An arginine in a target loop, faced by a row of acidic binder side chains, is the landmark of this site on a dehydratase from Sphingomonas. The binder is a 75-residue minibinder. Every structure here is modelled, and every gain or loss of binding is computed rather than measured.

Target sequence: MAGRYWEDWTVGDRIEHEIRRTVTETDNLLFSTITHNPQPLHLDAEAAAASEFGRVLVNGTFTFSLMVGLSVGDTTLGVLVANLGYDKLVMPAPVFIGDTMRASTEVAELRESRSRPTAGLVTFRHELHNQRDQLVCQCLRTALIQRRPA

Starting binder: SDDWEELLSLSGEEAQDFLEDLGYDPDDENQTTADAYDLIEDYLEENYDPDDEYIIDMFFFNGRVVNLRLYRRKS

This is the structural model for those sequences.
């Protein structure tokens, strides 16, 4: 599926993204390694077993990246001018290897761009839930989205 | 393309101070990246020709600006 032009959004629009993703050991190891995050909580099973979580905790920045990535195909693909920023990023529940993630996106706000008349601003509320319907990640994301070509 | 002239380039604390001087309140939990963008658009309208085309090149994370660059299309 493709993204929508700015004019095609309405505040309150909600999408339940179709692709679900099980988080694997490889995901967590690879992401933590390539981003140079050496935290034993994510990479050392003995240290993690001794923690309050009792097992390896998936890197929260992977979770955040996955949430946004799962939304791209039916929100911004092919029409994104720029990501402008993120607000209110929270991770209310831990993510463990084997958890299956589903993402949803709601349009929280629309604004015109006075400086870029060929585009407009969309503020998306992104959410990620696990297989037990617990919220594991949420943010607001403001993007500059292309208007329909003339 | 290289059709753009740089009007402003700030980063880190300087970018944050600039935005706060425009009225951005990083402690206001109801303000978002879109609010900051709007304040910058007010600044452009107050200091430059509103009929020109601009790029606001910025990135925010949780109320903190990482960089801010402003460009104007060359005529």
């Amino acid at each position: 599926m493709a993204g929508r032009y700015w004019e095609d959004w309405t505040v309150g629009d909600r999408i339940e993204h179709e692709i679900r993703r099980t988080v694997t050991e490889t995901d967590n190891l690879l992401f933590s390694t390539i981003t140079h995050n050496p935290q034993p909580l994510h990479l050392d099973a003995e240290a993690a077993a001794a923690s309050e979580f009792g097992r390896v905790l998936v890197n929260g920045t992977f979770t955040f990246s996955l949430m946004v990535g799962l939304s791209v195909g039916d929100t911004t693909l092919g029409v994104l001018v720029a990501n402008l920023g993120y607000d209110k990023l929270v991770m209310p529940a831990p993510v463990f290897i084997g958890d299956t993630m589903r993402a949803s996106t709601e349009v929280a706000e629309l604004r015109e761009s006075r400086s870029r008349p060929t585009a407009g601003l969309v503020t998306f509320r992104h959410e990620l839930h696990n297989q037990r319907d617990q919220l594991v990640c949420q943010c607001l994301r403001t993007a500059l989205i292309q208007r329909r070509p003339a | 393309s290289d059709d753009w002239e740089e009007l402003l380039s700030l980063s880190g604390e300087e970018a944050q101070d600039f935005l706060e001087d425009l009225g951005y309140d990083p402690d206001d939990e109801n303000q978002t990246t879109a609010d900051a963008y709007d304040l910058i658009e007010d600044y452009l309208e107050e200091n430059y020709d509103p009929d020109d085309e601009y790029i606001i090149d910025m990135f925010f994370f949780n109320g903190r600006v990482v960089n801010l660059r402003l460009y104007r299309r060359k005529s």

The binder's second helix lies beside that arginine, R114, while its second strand pairs with target L84 and Y86. Below, F64 and all residues numbered above 75 are the target's, and the rest are the binder's. Each variant is built on and compared with the template, the best design so far.

## Variant 1: helix and strand

Problem: What does A34I/D38G/V66M do? A34 touches target R111, D38 salt-bridges to R114, and V66 has no steady target contact.

Solution: Computed binding goes up, and this becomes the template. I34 packs against E109, R111 and L121, G38 keeps only a backbone hydrogen bond to R114, and E41 gains a salt bridge to R111. The larger nonpolar surface at 34 plausibly helps, though the substitutions share the credit.

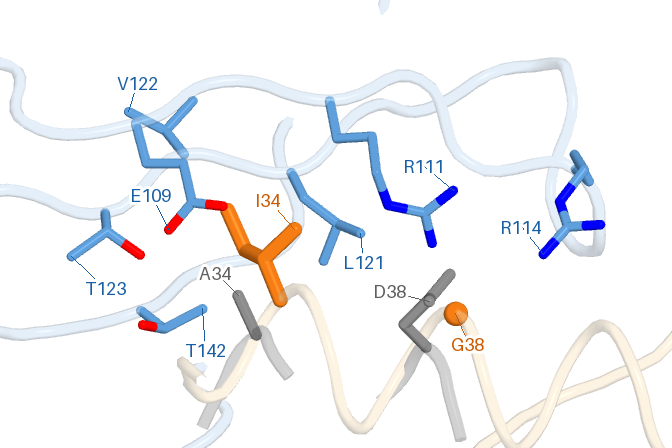
A34I and D38G near E109, R111, R114 and L121, with old side chains gray, new ones orange and target residues blue. Dashes in these pictures mark polar contacts in a single prediction; the description keeps to bonds found in a majority of the models.

## Variant 2: the pairing strand

Problem: I56 grazes target S115, F59 lies against L84, G85 and Y86, and F60 pairs through its backbone with L84 and Y86. How does I56L/F59T/F60R fare?

Solution: Predicted binding is sharply reduced, and no reliable pose emerges. Replacing both aromatic rings with polar groups may undermine the strand.

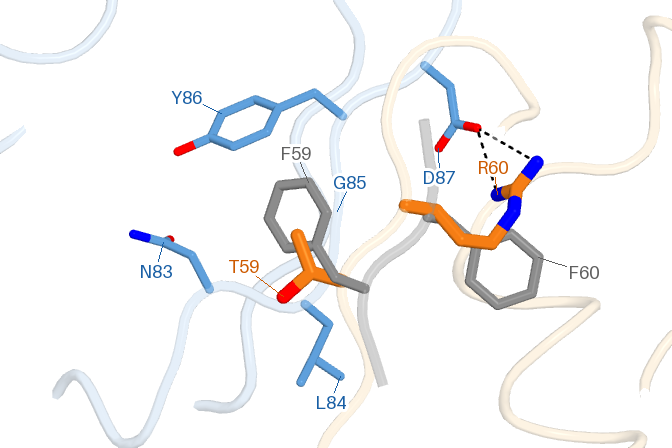
F60R and F59T beside target L84, G85 and Y86.

## Variant 3: charge at 34

Problem: I34 rests on target E109, R111 and L121. What follows from I34K?

Solution: The variant underperforms in silico. Lysine forms a salt bridge with E109 but leaves R111 and L121, suggesting that nonpolar packing is worth more here than an ion pair.

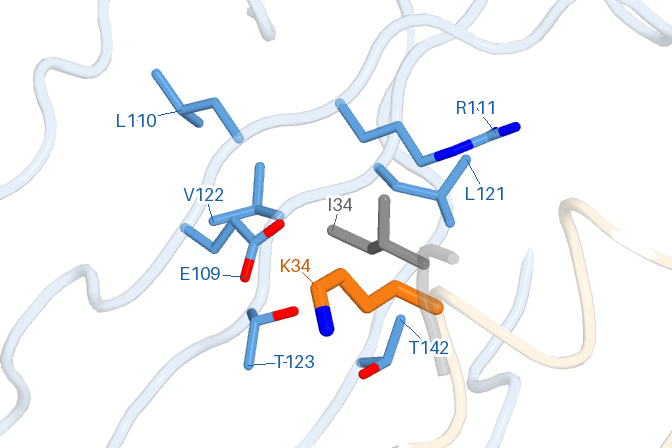
I34K near target E109, R111 and L121.

## Variant 4: along the strand

Problem: Y54 brushes target S115 and R116, F59 covers L84 through Y86, and N62 hydrogen-bonds to the backbones of Y86 and K88. What about Y54R/F59V/N62E?

Solution: Computed binding goes down. R54 pairs with S115 and E62 adds contacts with D87 and L89, but V59 hardly reaches L84. The lost aromatic packing may outweigh those gains.

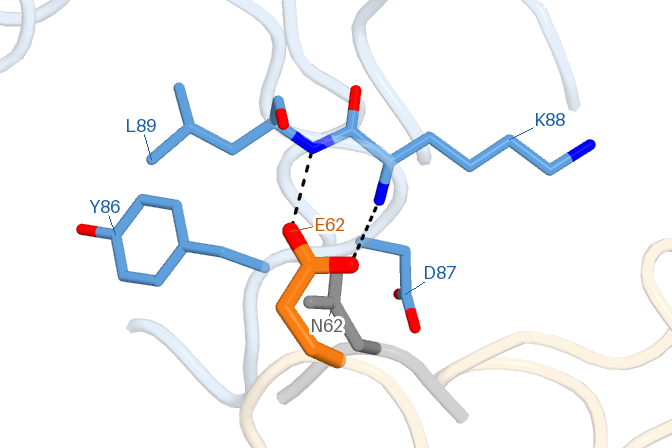
N62E beside target Y86, D87, K88 and L89.

## Variant 5: charge at 41

Problem: E41 salt-bridges to target R111 and R114 and hydrogen-bonds to the S113–S115 loop. What does E41R do?

Solution: It is predicted to destabilize the complex severely, leaving no trustworthy pose. Arginine would bring positive charge between two arginines and cannot accept glutamate's hydrogen bonds.

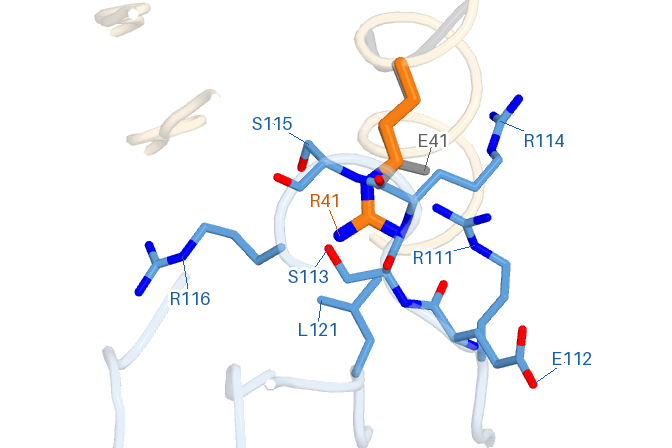
E41R, laid onto the template's pose, near target R111, S113, R114 and S115.

## Variant 6: length at 41

Problem: E41D keeps the charge facing target R111 and R114 on a shorter side chain. What happens?

Solution: Computed binding goes down steeply, again without a dependable pose. Charge alone seems insufficient, probably because the carboxylate must reach the loop.

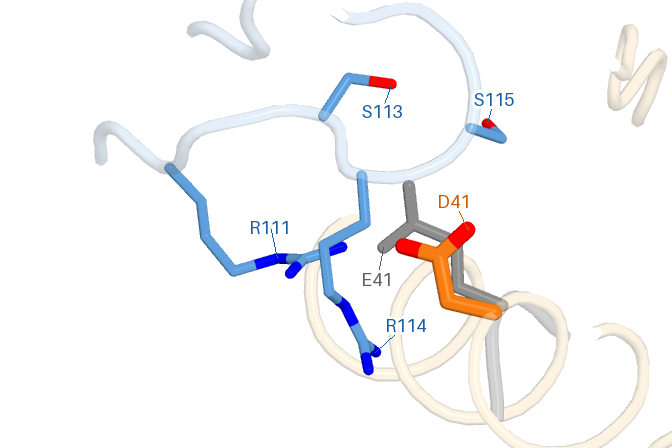
E41D, laid onto the template's pose, near target R111, S113, R114 and S115.

## Variant 7: loop and helix

Problem: Q31 makes no lasting target contact, and E45 salt-bridges to R114. How does Q31L/E45D compare?

Solution: It outperforms the template in silico and replaces it. D45 keeps the bridge and L31 stays off the target, while E29, T32 and T33 pick up contacts with K88, D87 and L84. Similar shifts occur in variants 3 and 4, so the contacts do not explain the gain.

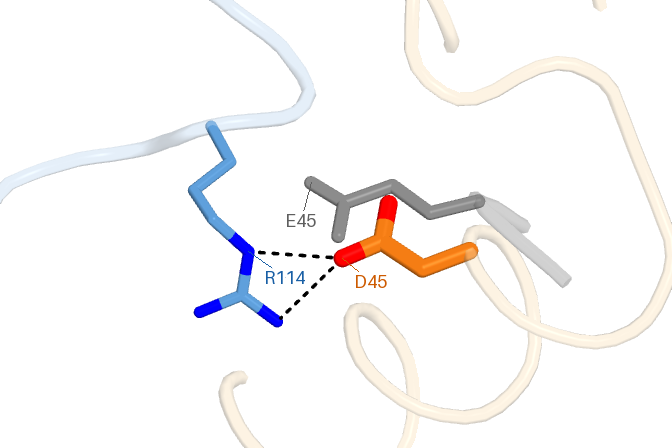
E45D beside target R114.

## Variant 8: positions 44 and 60

Problem: L44 skims target S115, and F60 makes backbone hydrogen bonds with L84 and Y86. What is the effect of L44V/F60L?

Solution: Predicted binding is essentially unchanged, and the template stays. V44 has no steady contact, and L60 preserves the pairing, which apparently needs no ring there.

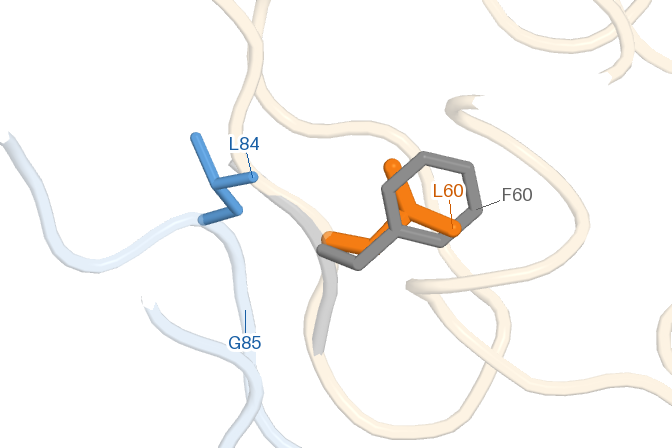
F60L beside target L84 and G85.

## Variant 9: branching at 60

Problem: F60 still meets target L84 and Y86 through its backbone. What does F60I do?

Solution: Predicted binding is improved, making this the template. The pairing persists, and T33 gains packing on G85. Isoleucine's β-branched side chain favors strands and may steady this one.

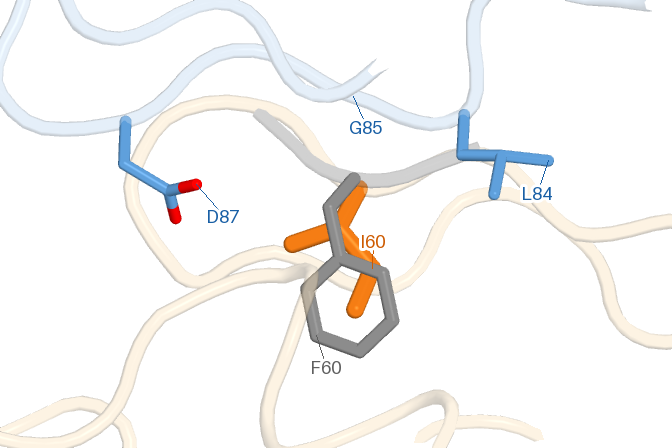
F60I near target L84, G85 and D87.

## Variant 10: charge at 55

Problem: I55 leans on target R116. How does I55D fare?

Solution: Computed binding holds about level, so the substitution is not kept. D55 trades packing for a salt bridge to R116, perhaps offset by the binder's R73 now lying near that arginine.

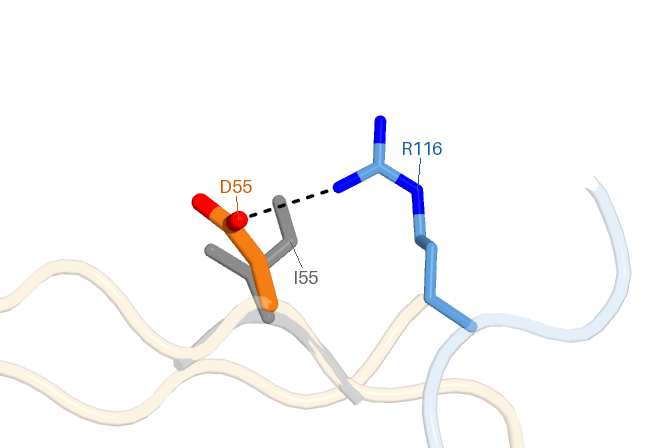
I55D beside target R116.

## Variant 11: position 24

Problem: Y24, in a binder loop, only brushes target D87. What follows from Y24P?

Solution: The variant underperforms badly in silico. P24 has no steady target contact, and E29 and T32 lose hold of K88 and D87. Proline may distort the loop that positions them.

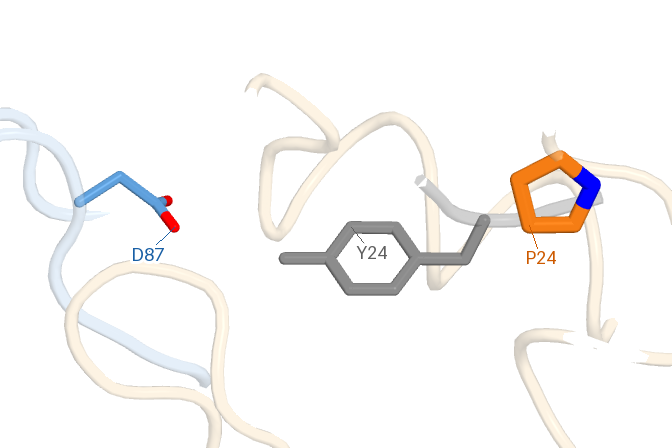
Y24P near target D87.

## Variant 12: positions 33 and 61

Problem: T33 hydrogen-bonds to target D87 and packs against L84, G85 and T142, while F61 nestles against F64, Y86 and L89. What does T33I/F61S do?

Solution: Predicted binding is greatly reduced. I33 packs but loses the hydrogen bonds, and S61 bonds to the Y86 backbone but abandons the hydrophobic cluster. Either loss could be responsible.

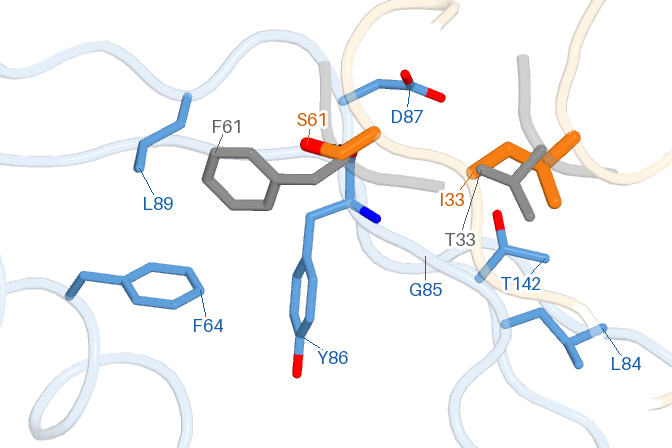
T33I and F61S among target F64, Y86, D87, L89 and T142.

## Variant 13: around the target strand

Problem: T33, F59 and I60 all meet the target strand running from L84 to D87. How about T33Y/F59M/I60L?

Solution: Computed binding goes down drastically, with no credible pose. Leucine at 60 is tolerated in variant 8, so suspicion falls more on crowding by Y33 or the missing ring at 59.

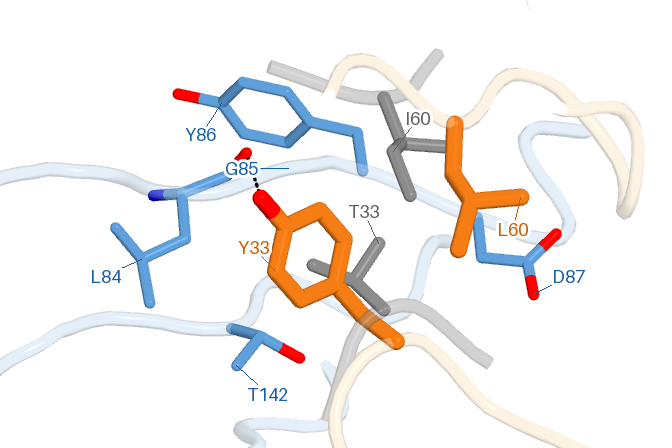
T33Y and I60L near target L84, G85, D87 and T142.

## Variant 14: positions 53 to 56

Problem: E53 salt-bridges to target R116 and touches P117, I55 packs against R116, and I56 grazes L84 and S115. What does E53D/I55L/I56V do?

Solution: These conservative substitutions are predicted to destabilize the complex. D53 loses steady contact, L55 and V56 touch only lightly, and Y54 no longer pairs with S115. The grip on this loop appears to loosen.

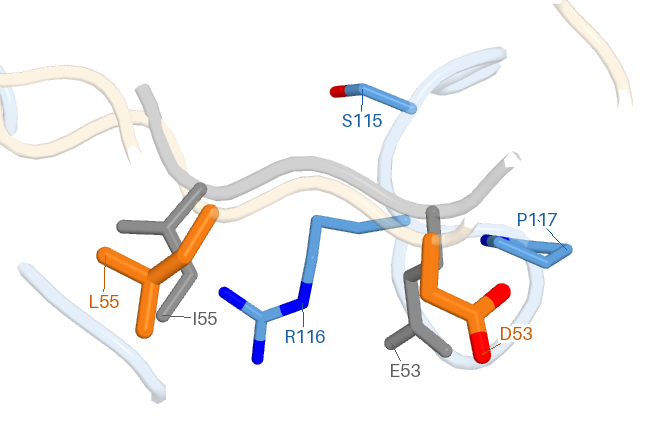
E53D and I55L beside target S115, R116 and P117.

## Variant 15: length at 29

Problem: The backbone of E29 hydrogen-bonds to target K88. What comes of E29D?

Solution: Predicted binding is about unchanged, and the template stands. D29 makes the same bond, which presumably does not depend on side-chain length.

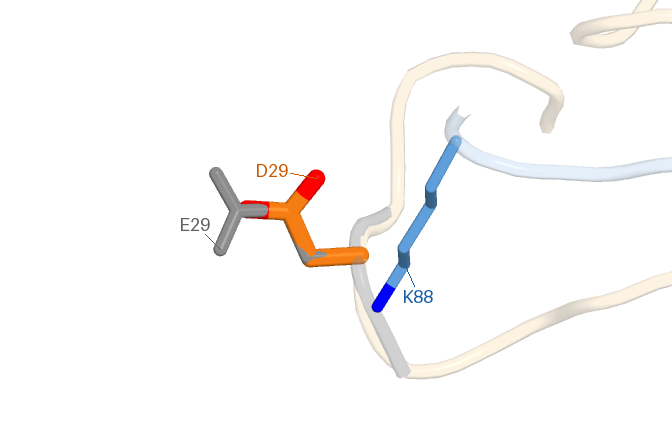
E29D beside target K88.

## Variant 16: polarity at 41

Problem: E41 ties together target R111, S113, R114 and S115. How does the similarly sized, uncharged E41M fare?

Solution: Computed binding goes down markedly. M41 packs against R111, S113 and R114 but forms no salt bridges or hydrogen bonds. With variants 5 and 6, this suggests that both charge and reach matter.

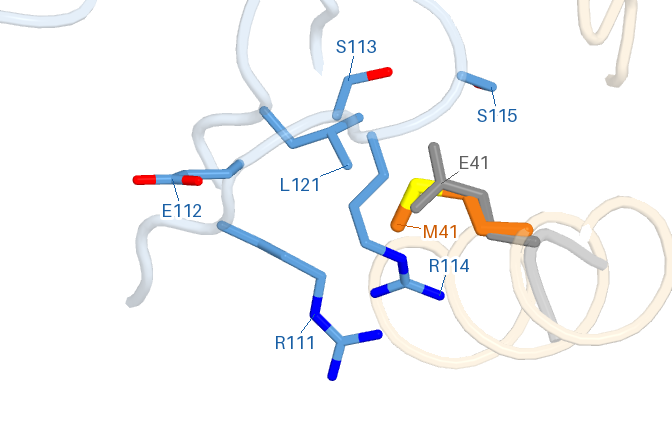
E41M among target R111, S113, R114 and S115.

## Variant 17: position 37

Problem: Y37 packs against target L84, S113 and L121 and hydrogen-bonds to S113 and S115. What is the effect of Y37I?

Solution: It is predicted to destabilize the complex strongly. I37 still touches both leucines, but its position's bonds to the serines vanish, as do those of E41. Tyrosine probably helps hold the loop where E41 can engage it.

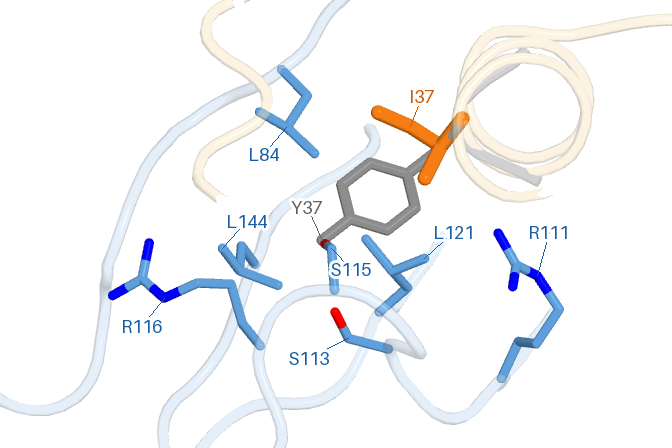
Y37I near target L84, S113, S115 and L121.

## Variant 18: positions 34, 42 and 59

Problem: I34 contacts target E109, R111, L121 and T142, D42 salt-bridges to R114, and F59 covers L84 through Y86. What does I34L/D42R/F59Y do?

Solution: Predicted binding is heavily reduced. L34 leaves L121 and T142, R42 makes no steady contact, Y59 leaves L84, and E41 loses its bridge to R111. Repulsion from R114 and poorer packing may both contribute.

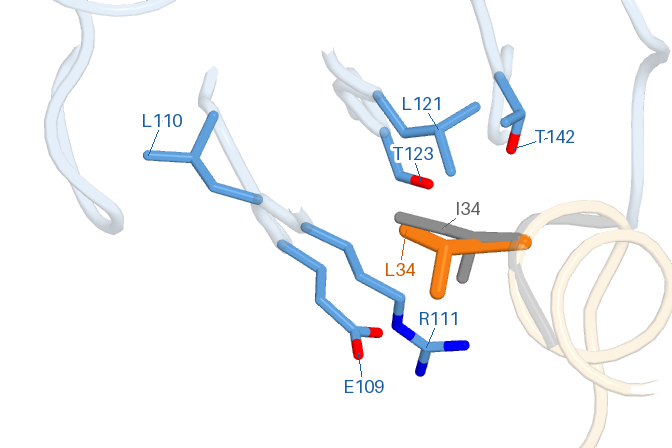
I34L near target E109, R111, L121 and T142.

## What the target wants

The best design is variant 9, carrying Q31L/A34I/D38G/E45D/F60I/V66M. It far outperforms the start in silico, with a confidently predicted interface.

Final binder: SDDWEELLSLSGEEAQDFLEDLGYDPDDENLTTIDAYGLIEDYLDENYDPDDEYIIDMFIFNGRVMNLRLYRRKS

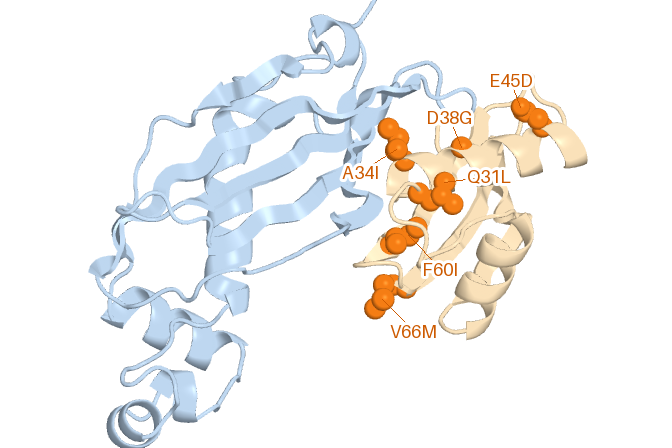
The final complex, with the target pale blue, the binder pale orange and side chains that differ from the start as orange spheres.

On the helix, the predictions favor glutamate at 41 and tyrosine at 37 to engage the target's R111–S115 stretch, and isoleucine over lysine at 34. Acids at 42 and 45 complement R114, although the acid at 38 appears dispensable. On the strand, the predictions favor isoleucine at 60 for pairing with L84 and Y86.

Evidence from combined substitutions also supports keeping phenylalanines at 59 and 61 for packing, a small hydrogen-bonding threonine at 33 beside D87, and a long acid at 53 to reach R116. Positions 29 and 55 tolerate aspartate without predicted gain. The predictions disfavor positive charge facing R114, a shorter or neutral side chain at 41, loss of the tyrosine at 37, and proline at 24.